# Side-chain changes in a nanobody against a bacterial antibiotic biosynthesis monooxygenase

The target was a bacterial antibiotic biosynthesis monooxygenase: MYAVTVTFQIHAEHLDAFLPLMHENAQTSLRDERGCHRFDVCTDPDQPGTVFLYELYDDRAAFDAHLASAHFKRFDAAVSDMIAAKHIATFAEVAS

The starting nanobody, numbered sequentially along its chain, was: QVQLQESGGGLVQPGSSLRLSCAASGFAFNIYALHWVRQAPGKGPEWVSSISDDGGKINYATSVKGRFSISRDNPSKTLYLQMNSLRPEDSAVYYCAADPGWGDSRDIDNYLYRGQGTQVTVSS

In silico complex, binder last:
């Protein structure tokens, strides 16, 4: 398994618009991508504007297929101006 | 294994031109945004330029706009920086970087991949 974590800081005025788009991207990824096995969207009321993703793929090629997908490209185009900051990390080994 | 390898740096006089290359492997190059970042001795890293995955969106730092030109060739998995009218303040190690195109492309701390750099020195 190949893990991807993303931490977003979302502009306060955009959070209510961002979350439905992220949820749709997560659901579409799980439904339509054979290589996507997990896509958690995490929020905390005590950390408003912070959105954390935990994603699992078969391998790097499966993650690259997610990035090339039409649903990801639509999501990315829709949200790019809403994001104040992001941090991405990848992990080639996952023990569970 | 992801690799980014910069080349084309050197020692030149003010007003000269250089062309930097960045050869990439180990990832799907054509779906990543690409960037040039430079770092002078004793200074923090400075964003220079970015190019979108298809080449349709290009941005430059104010300090280089009009003198530098970024381009990419997706079939050869190579990123370029044409540097014209070089000045002593352009002296730095130049790094190429890649990310999936999320958020502000000028946030150099969040690039997913970065090369080891090539030295550019502009002096009289």
């Amino acid at each position: 398994m190949y893990a991807v974590t993303v931490t977003f800081q979302i502009h306060a005025e955009h959070l209510d618009a961002f979350l439905p788009l992220m949820h749709e991207n997560a659901q579409t990824s799980l439904r339509d991508e054979r290589g996507c096995h997990r896509f958690d969207v995490c929020t905390d009321p005590d950390q408003p504007g912070t959105v954390f993703l935990y994603e699992l793929y078969d391998d790097r090629a499966a993650f690259d297929a997610h990035l090339a997908s039409a649903h990801f490209k639509r999501f990315d185009a829709a949200v790019s101006d809403m994001i104040a900051a992001k941090h991405i990390a990848t992990f080639a080994e996952v023990a569970s | 294994q992801v690799q980014l390898q910069e080349s084309g740096g050197g020692l030149v006089q003010p007003g000269s031109s250089l062309r930097l290359s960045c050869a990439a492997s180990g990832f799907a190059f054509n779906i990543y945004a690409l960037h040039w970042v430079r770092q002078a001795p004793g200074k923090g890293p400075e964003w220079v330029s970015s190019i979108s995955d298809d080449g349709g969106k290009i941005n430059y730092a104010t300090s280089v706009k009009g003198r530098f030109s970024i381009s990419r060739d997706n079939p050869s998995k190579t990123l370029y920086l044409q540097m014209n009218s070089l000045r002593p303040e352009d002296s730095a190690v130049y790094y190429c970087a890649a990310d999936p195109g999320w958020g502000d492309s000028r946030d150099i701390d969040n690039y997913l991949y970065r090369g080891q750099g090539t030295q550019v020195t502009v002096s009289s």

Every structure here came from a model, and every effect on binding was predicted from those modelled interfaces rather than measured.

1. The first round tried Y113W in the binder's CDR3, where the tyrosine made a hydrogen bond to target R60. Edited this way, the binder was predicted to bind less strongly, so the start remained the working design. The variant could not be placed reliably on the target. Tryptophan is bulkier and lacks tyrosine's hydroxyl, which may have cost the bond to R60.

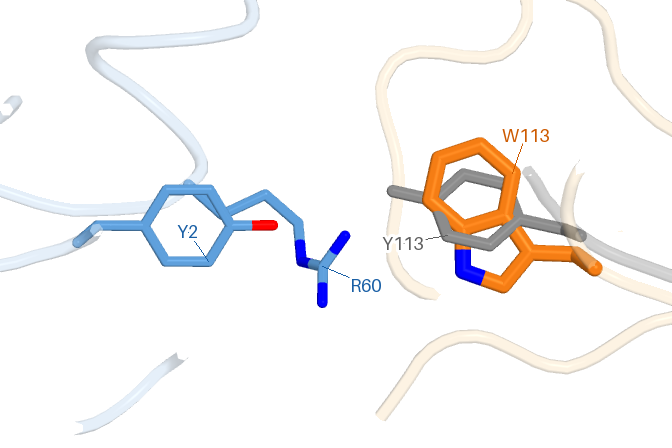
Y113W laid onto the earlier pose, with the old side chain gray, the new one orange, and target Y2 and R60 blue. The close-ups each come from a single predicted structure, whose polar contacts are dashed; the description keeps to bonds found in a majority of the models.

2. Next came Y32R in CDR1, where the tyrosine hydrogen-bonded to target D64 and lay against D64 and L67. With arginine introduced, predicted affinity fell, and the change was dropped. No dependable binding geometry emerged. A positive charge might seem to suit D64, but it apparently could not replace the ring and hydroxyl.

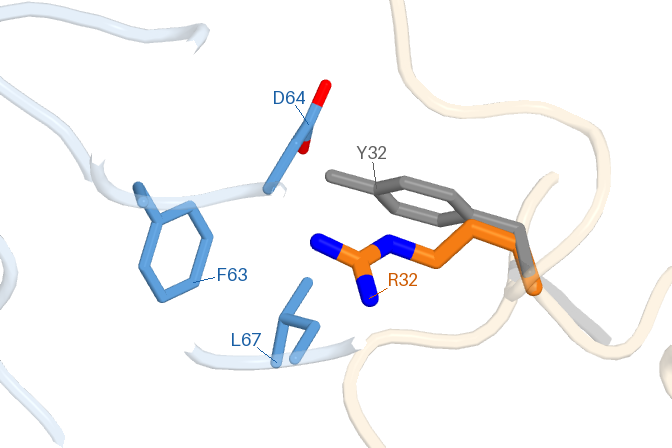
Y32R laid onto the earlier pose, beside target F63, D64 and L67.

3. P100T replaced a CDR3 proline that rested on target L67 and I88. Following this change, the binder was expected to bind about as tightly as the working design, and proline stayed. Threonine touched target F63 and L67 and hydrogen-bonded to K86, while binder D53 gained a salt bridge to target K73. These gains may only have offset the lost contact with I88.

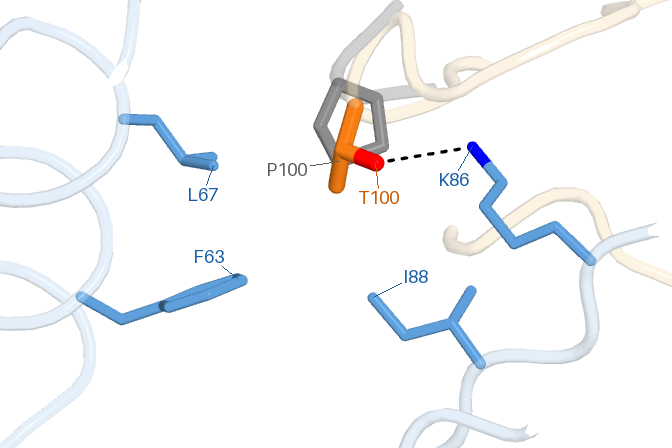
P100T with target F63, L67, K86 and I88.

4. I31V shortened a CDR1 side chain that sat against D64, L67 and A68 on a target helix. The edited binder was predicted to bind far more strongly and became the working design. Valine kept L67 and A68 but cleared D64, and the bridge from binder D53 to target K73 appeared here too. Removing a carbon probably eased crowding beside the charged D64 while preserving the hydrophobic fit.

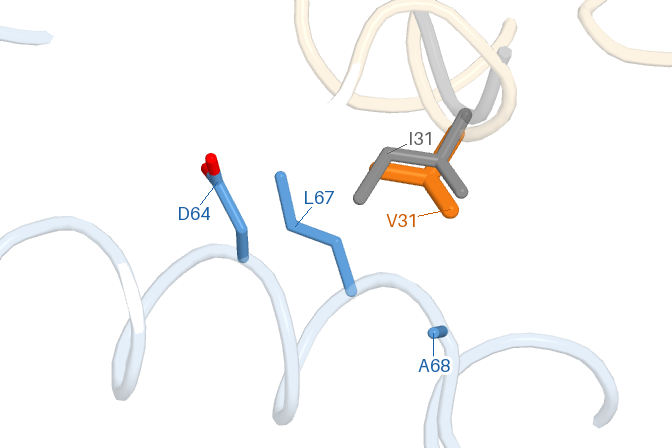
I31V with target D64, L67 and A68.

5. I108V made the same trim in CDR3, at a residue with no lasting target contact. With it introduced, computed affinity rose, and the change was carried forward. Valine made no lasting contact either, so the contacts did not explain the gain.

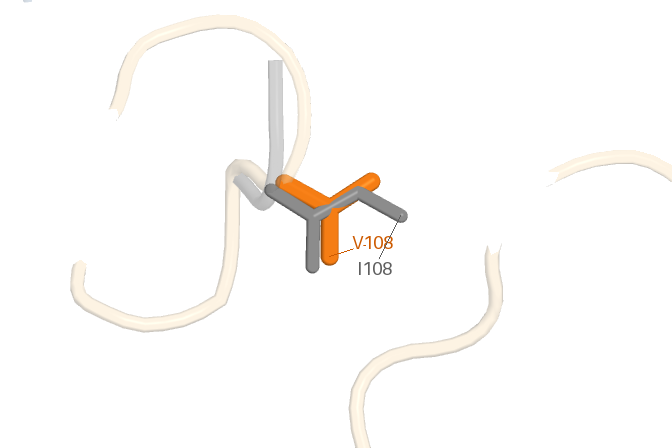
I108V, with no target residue near enough to draw.

6. V31I lengthened the CDR1 valine that lay on target L67 and A68. Following this change, the binder was predicted to bind far less tightly, so valine stayed. Isoleucine again reached target D64, and binder P100 lost contact with target F63. This mirrored round 4 and supported the idea that the extra carbon disturbed the fit against the helix.

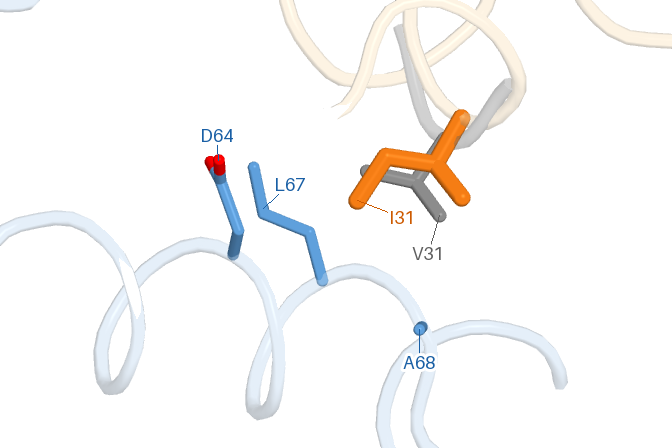
V31I with target D64, L67 and A68.

7. F27G removed a CDR1 ring that only grazed target R60 and D64. So edited, the binder was expected to bind much less strongly, and the change was set aside. Glycine remained marginal to the interface. Binder W102 gained contact with target S80, but binder V2 left target R60 and binder Y32 stopped leaning on target D64. The phenylalanine may have braced CDR1, positioning its neighbours.

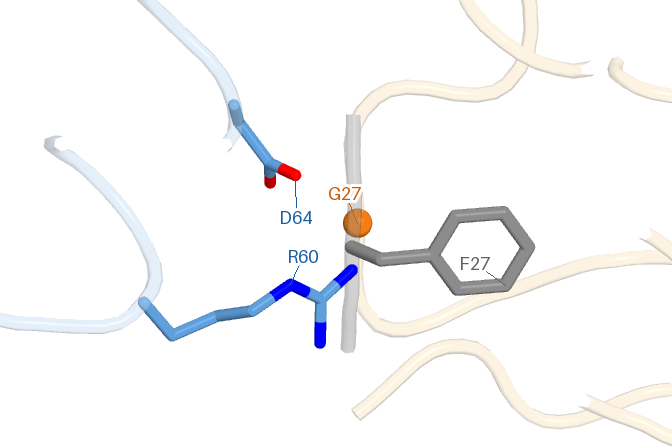
F27G with target R60 and D64.

8. Y32T put a small side chain in place of the tyrosine that bonded to target D64 and covered L67. With threonine introduced, predicted affinity fell sharply, and tyrosine was retained. The model gave no trustworthy placement. Threonine has a hydroxyl too, but was probably too short to span the same stretch of helix.

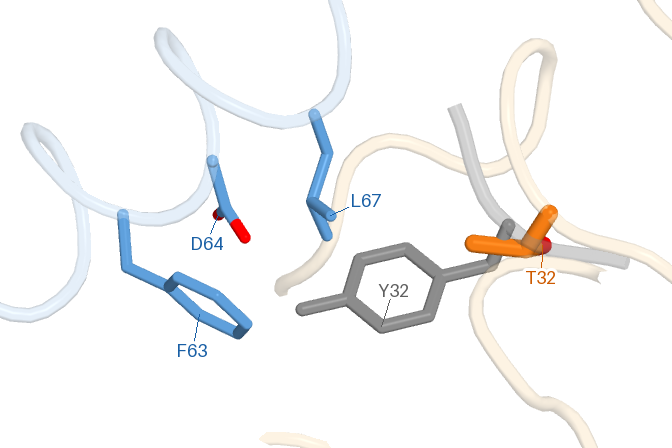
Y32T with target F63, D64 and L67.

9. G26W added a large ring at a CDR1 glycine that brushed target R60. Following this change, modelled binding was far weaker, and glycine stayed. Tryptophan hardly engaged R60 either, while hydrogen bonds disappeared between the binder's A28 backbone and target D64, and between binder Y113 and target R60. The loop may have needed glycine's small size or backbone freedom.

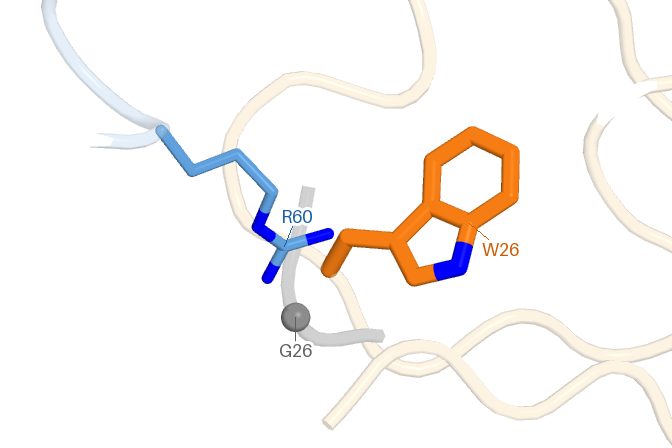
G26W with target R60.

10. Y32H offered a different ring where tyrosine met target D64 and L67. This binder was predicted to bind far less strongly and was not kept. Histidine only skimmed those residues and lacked the hydrogen bond to D64, although binder W102 gained contacts with target V6, F72 and D76. Together with arginine and threonine, this suggested that the position needed tyrosine's combination of reach, ring and hydroxyl.

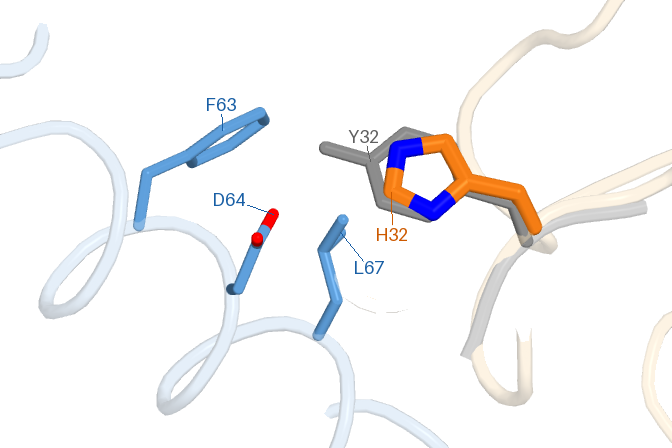
Y32H with target F63, D64 and L67.

11. W102F shrank a CDR3 residue whose backbone hydrogen-bonded to target D76. With phenylalanine introduced, computed affinity fell, so tryptophan remained. The backbone bond survived, leaving no clear explanation in the contacts. The larger ring may have filled the nearby space better.

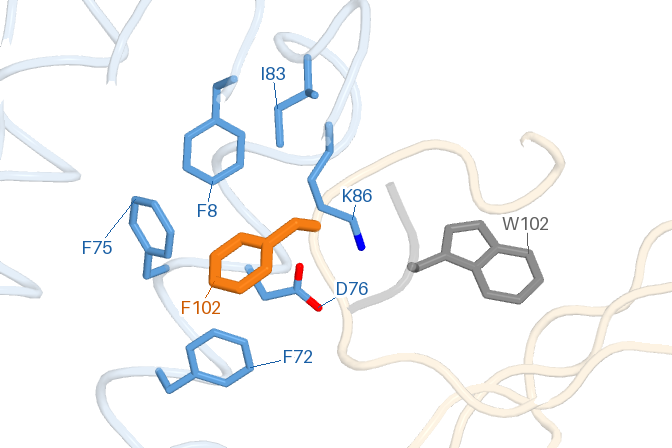
W102F, with the old binder laid onto the new pose, among target F8, F72, F75, D76, I83 and K86.

12. N110E altered a CDR3 asparagine that hydrogen-bonded to the backbone of target K86 and rested against H87. Following this change, the binder was expected to bind less tightly, and asparagine stayed. Glutamate kept the bond but shifted its packing from H87 to K86, while binder W102 picked up target V6, F8 and F72. The longer, charged side chain perhaps fitted this target strand less well.

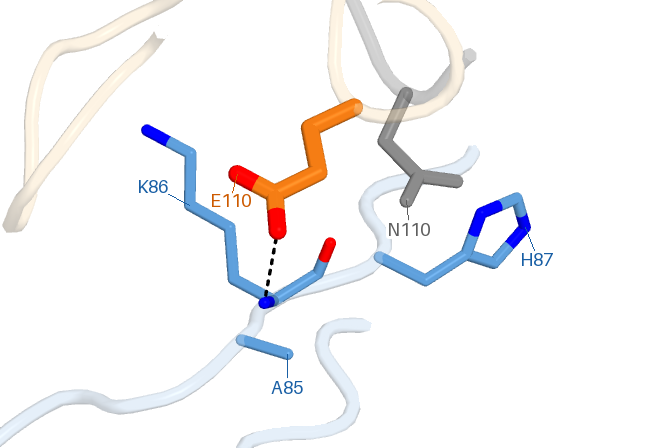
N110E with target A85, K86 and H87.

13. G101S gave a hydroxyl to a CDR3 position in faint contact with target F72, D76 and K86. The edited binder was predicted to bind less strongly and was discarded. Serine hydrogen-bonded to D76 and K86, but the backbone of binder P100 lost its bond to K86. The new bonds may have come at the price of a less favorable loop shape.

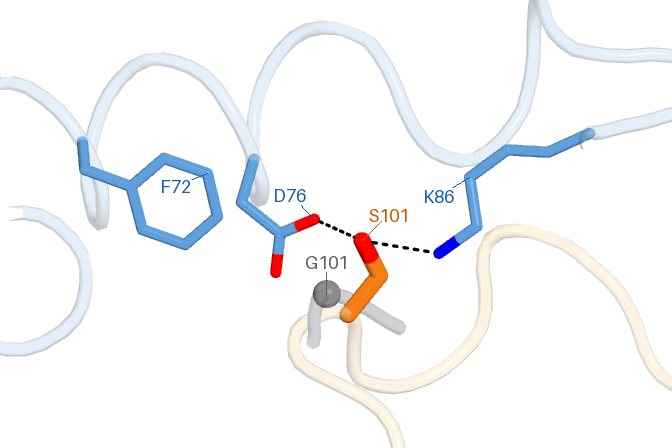
G101S with target F72, D76 and K86.

14. V31N placed an amide where valine touched target L67 and A68. With it introduced, predicted affinity dropped steeply, and valine was kept. Asparagine held both contacts and hydrogen-bonded to target K73, yet binder V2, Y32 and P100 lost their packing against target R60, D64 and F63, respectively. A polar group probably suited this hydrophobic patch poorly and unsettled the surrounding fit.

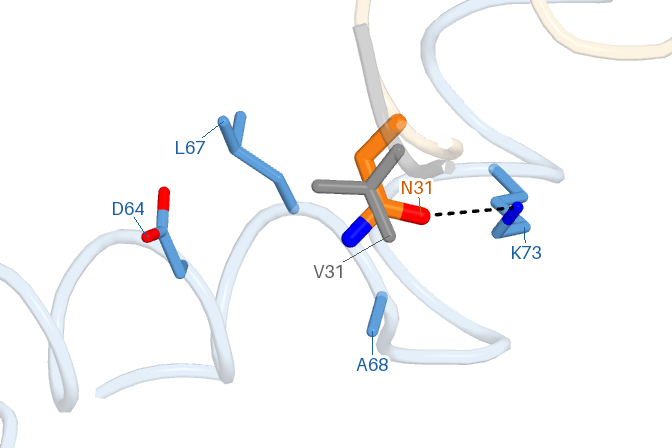
V31N with target D64, L67, A68 and K73.

15. G101R put a long, positive side chain on the glycine lying loosely beside target F72, D76 and K86. Following this change, the binder was expected to bind less tightly, so glycine remained. Arginine lay against D76 and formed a salt bridge with it, while binder W102 gained contact with F72 but lost its backbone bond to D76. As with serine, a neighbour's backbone bond was lost, suggesting that the loop sat best with glycine.

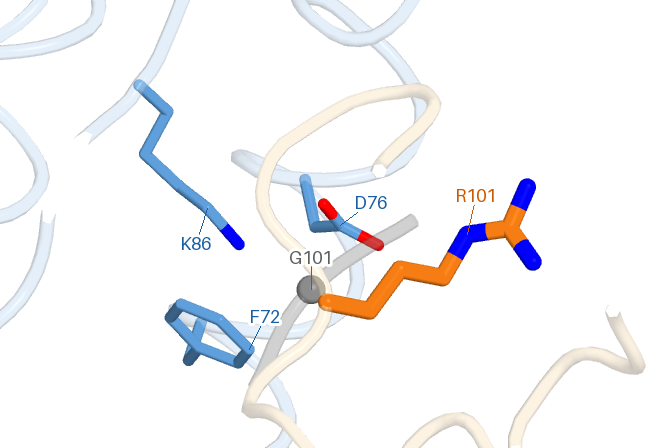
G101R with target F72, D76 and K86.

16. D104G removed a CDR3 carboxylate that made glancing contact with target S80, I83, A84, A85 and K86. The edited binder was predicted to bind more strongly and became the working design. Glycine merely brushed I83, but the backbone of binder G103 gained a hydrogen bond to K86. Shedding a poorly paired charge, or gaining flexibility, may have let the loop settle closer.

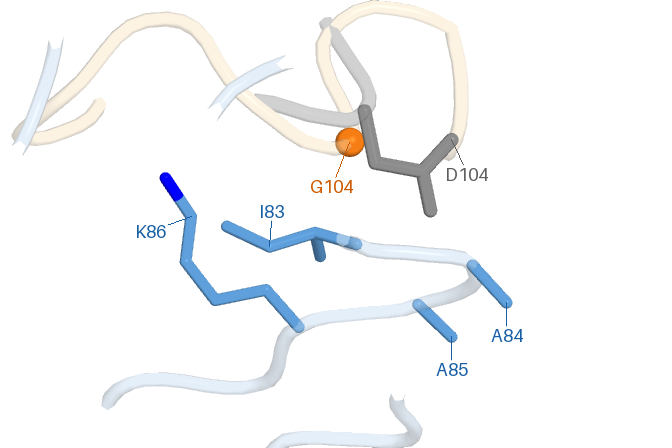
D104G with target I83, A84, A85 and K86.

17. V31F brought an aromatic ring to the valine's site on target L67 and A68. With it introduced, computed affinity fell a long way, and valine stayed. Phenylalanine kept only A68, and binder V2 and Y32 no longer nestled against target R60 and D64, respectively. The ring was probably too large for a site where even isoleucine had fared poorly.

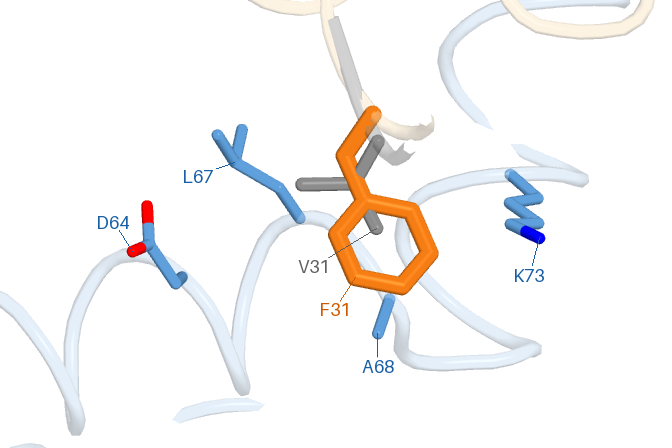
V31F with target D64, L67, A68 and K73.

18. D99M replaced the CDR3 aspartate that formed a salt bridge with target K86. Following this change, the binder was predicted to bind about as tightly as the working design, which kept its aspartate. Methionine lay along target K86 and I88, and binder L112 also reached I88. Added hydrophobic contact apparently balanced the lost charge pair.

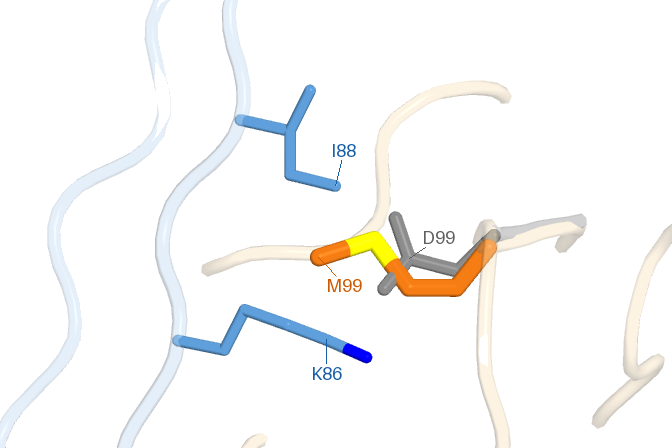
D99M with target K86 and I88.

The best design overall carried I31V, D104G and I108V. It was predicted to bind far more strongly than the start, and its interface was modelled with confidence.

Its sequence was: QVQLQESGGGLVQPGSSLRLSCAASGFAFNVYALHWVRQAPGKGPEWVSSISDDGGKINYATSVKGRFSISRDNPSKTLYLQMNSLRPEDSAVYYCAADPGWGGSRDVDNYLYRGQGTQVTVSS

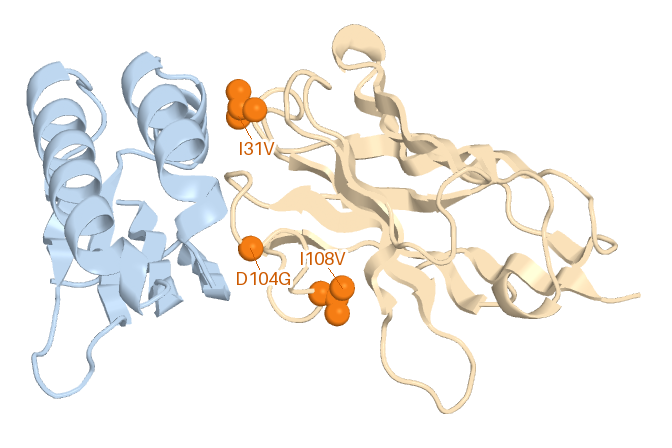
The whole final complex, with the target pale blue, the binder pale orange, and side chains that differ from the start as orange spheres.

So what did this target want from a binder? Against the target helix bearing D64, L67 and A68, the predictions favored a small hydrophobic valine at binder position 31 and a tyrosine at 32, with the binder's A28 backbone also bonding to D64. Binder V2 and Y113 met target R60, and binder G26 and F27 seemed to support this arrangement despite little contact of their own.

In CDR3, the predictions favored tryptophan at 102 and glycines at 101 and 104, in a loop whose backbone bonded to target D76 and K86. Binder N110 and L112 rested on target H87 and T90, respectively, and valine was preferred at 108 for reasons unknown. There was some latitude at 99, where methionine matched aspartate, and at 100, where threonine matched proline.

The predictions argued against larger or polar residues at binder position 31, replacing either interface tyrosine, adding bulk at 26, removing the ring at 27, and putting glutamate at 110. They also argued against buying new side-chain bonds at 101 at the expense of the loop's backbone bonds to the target.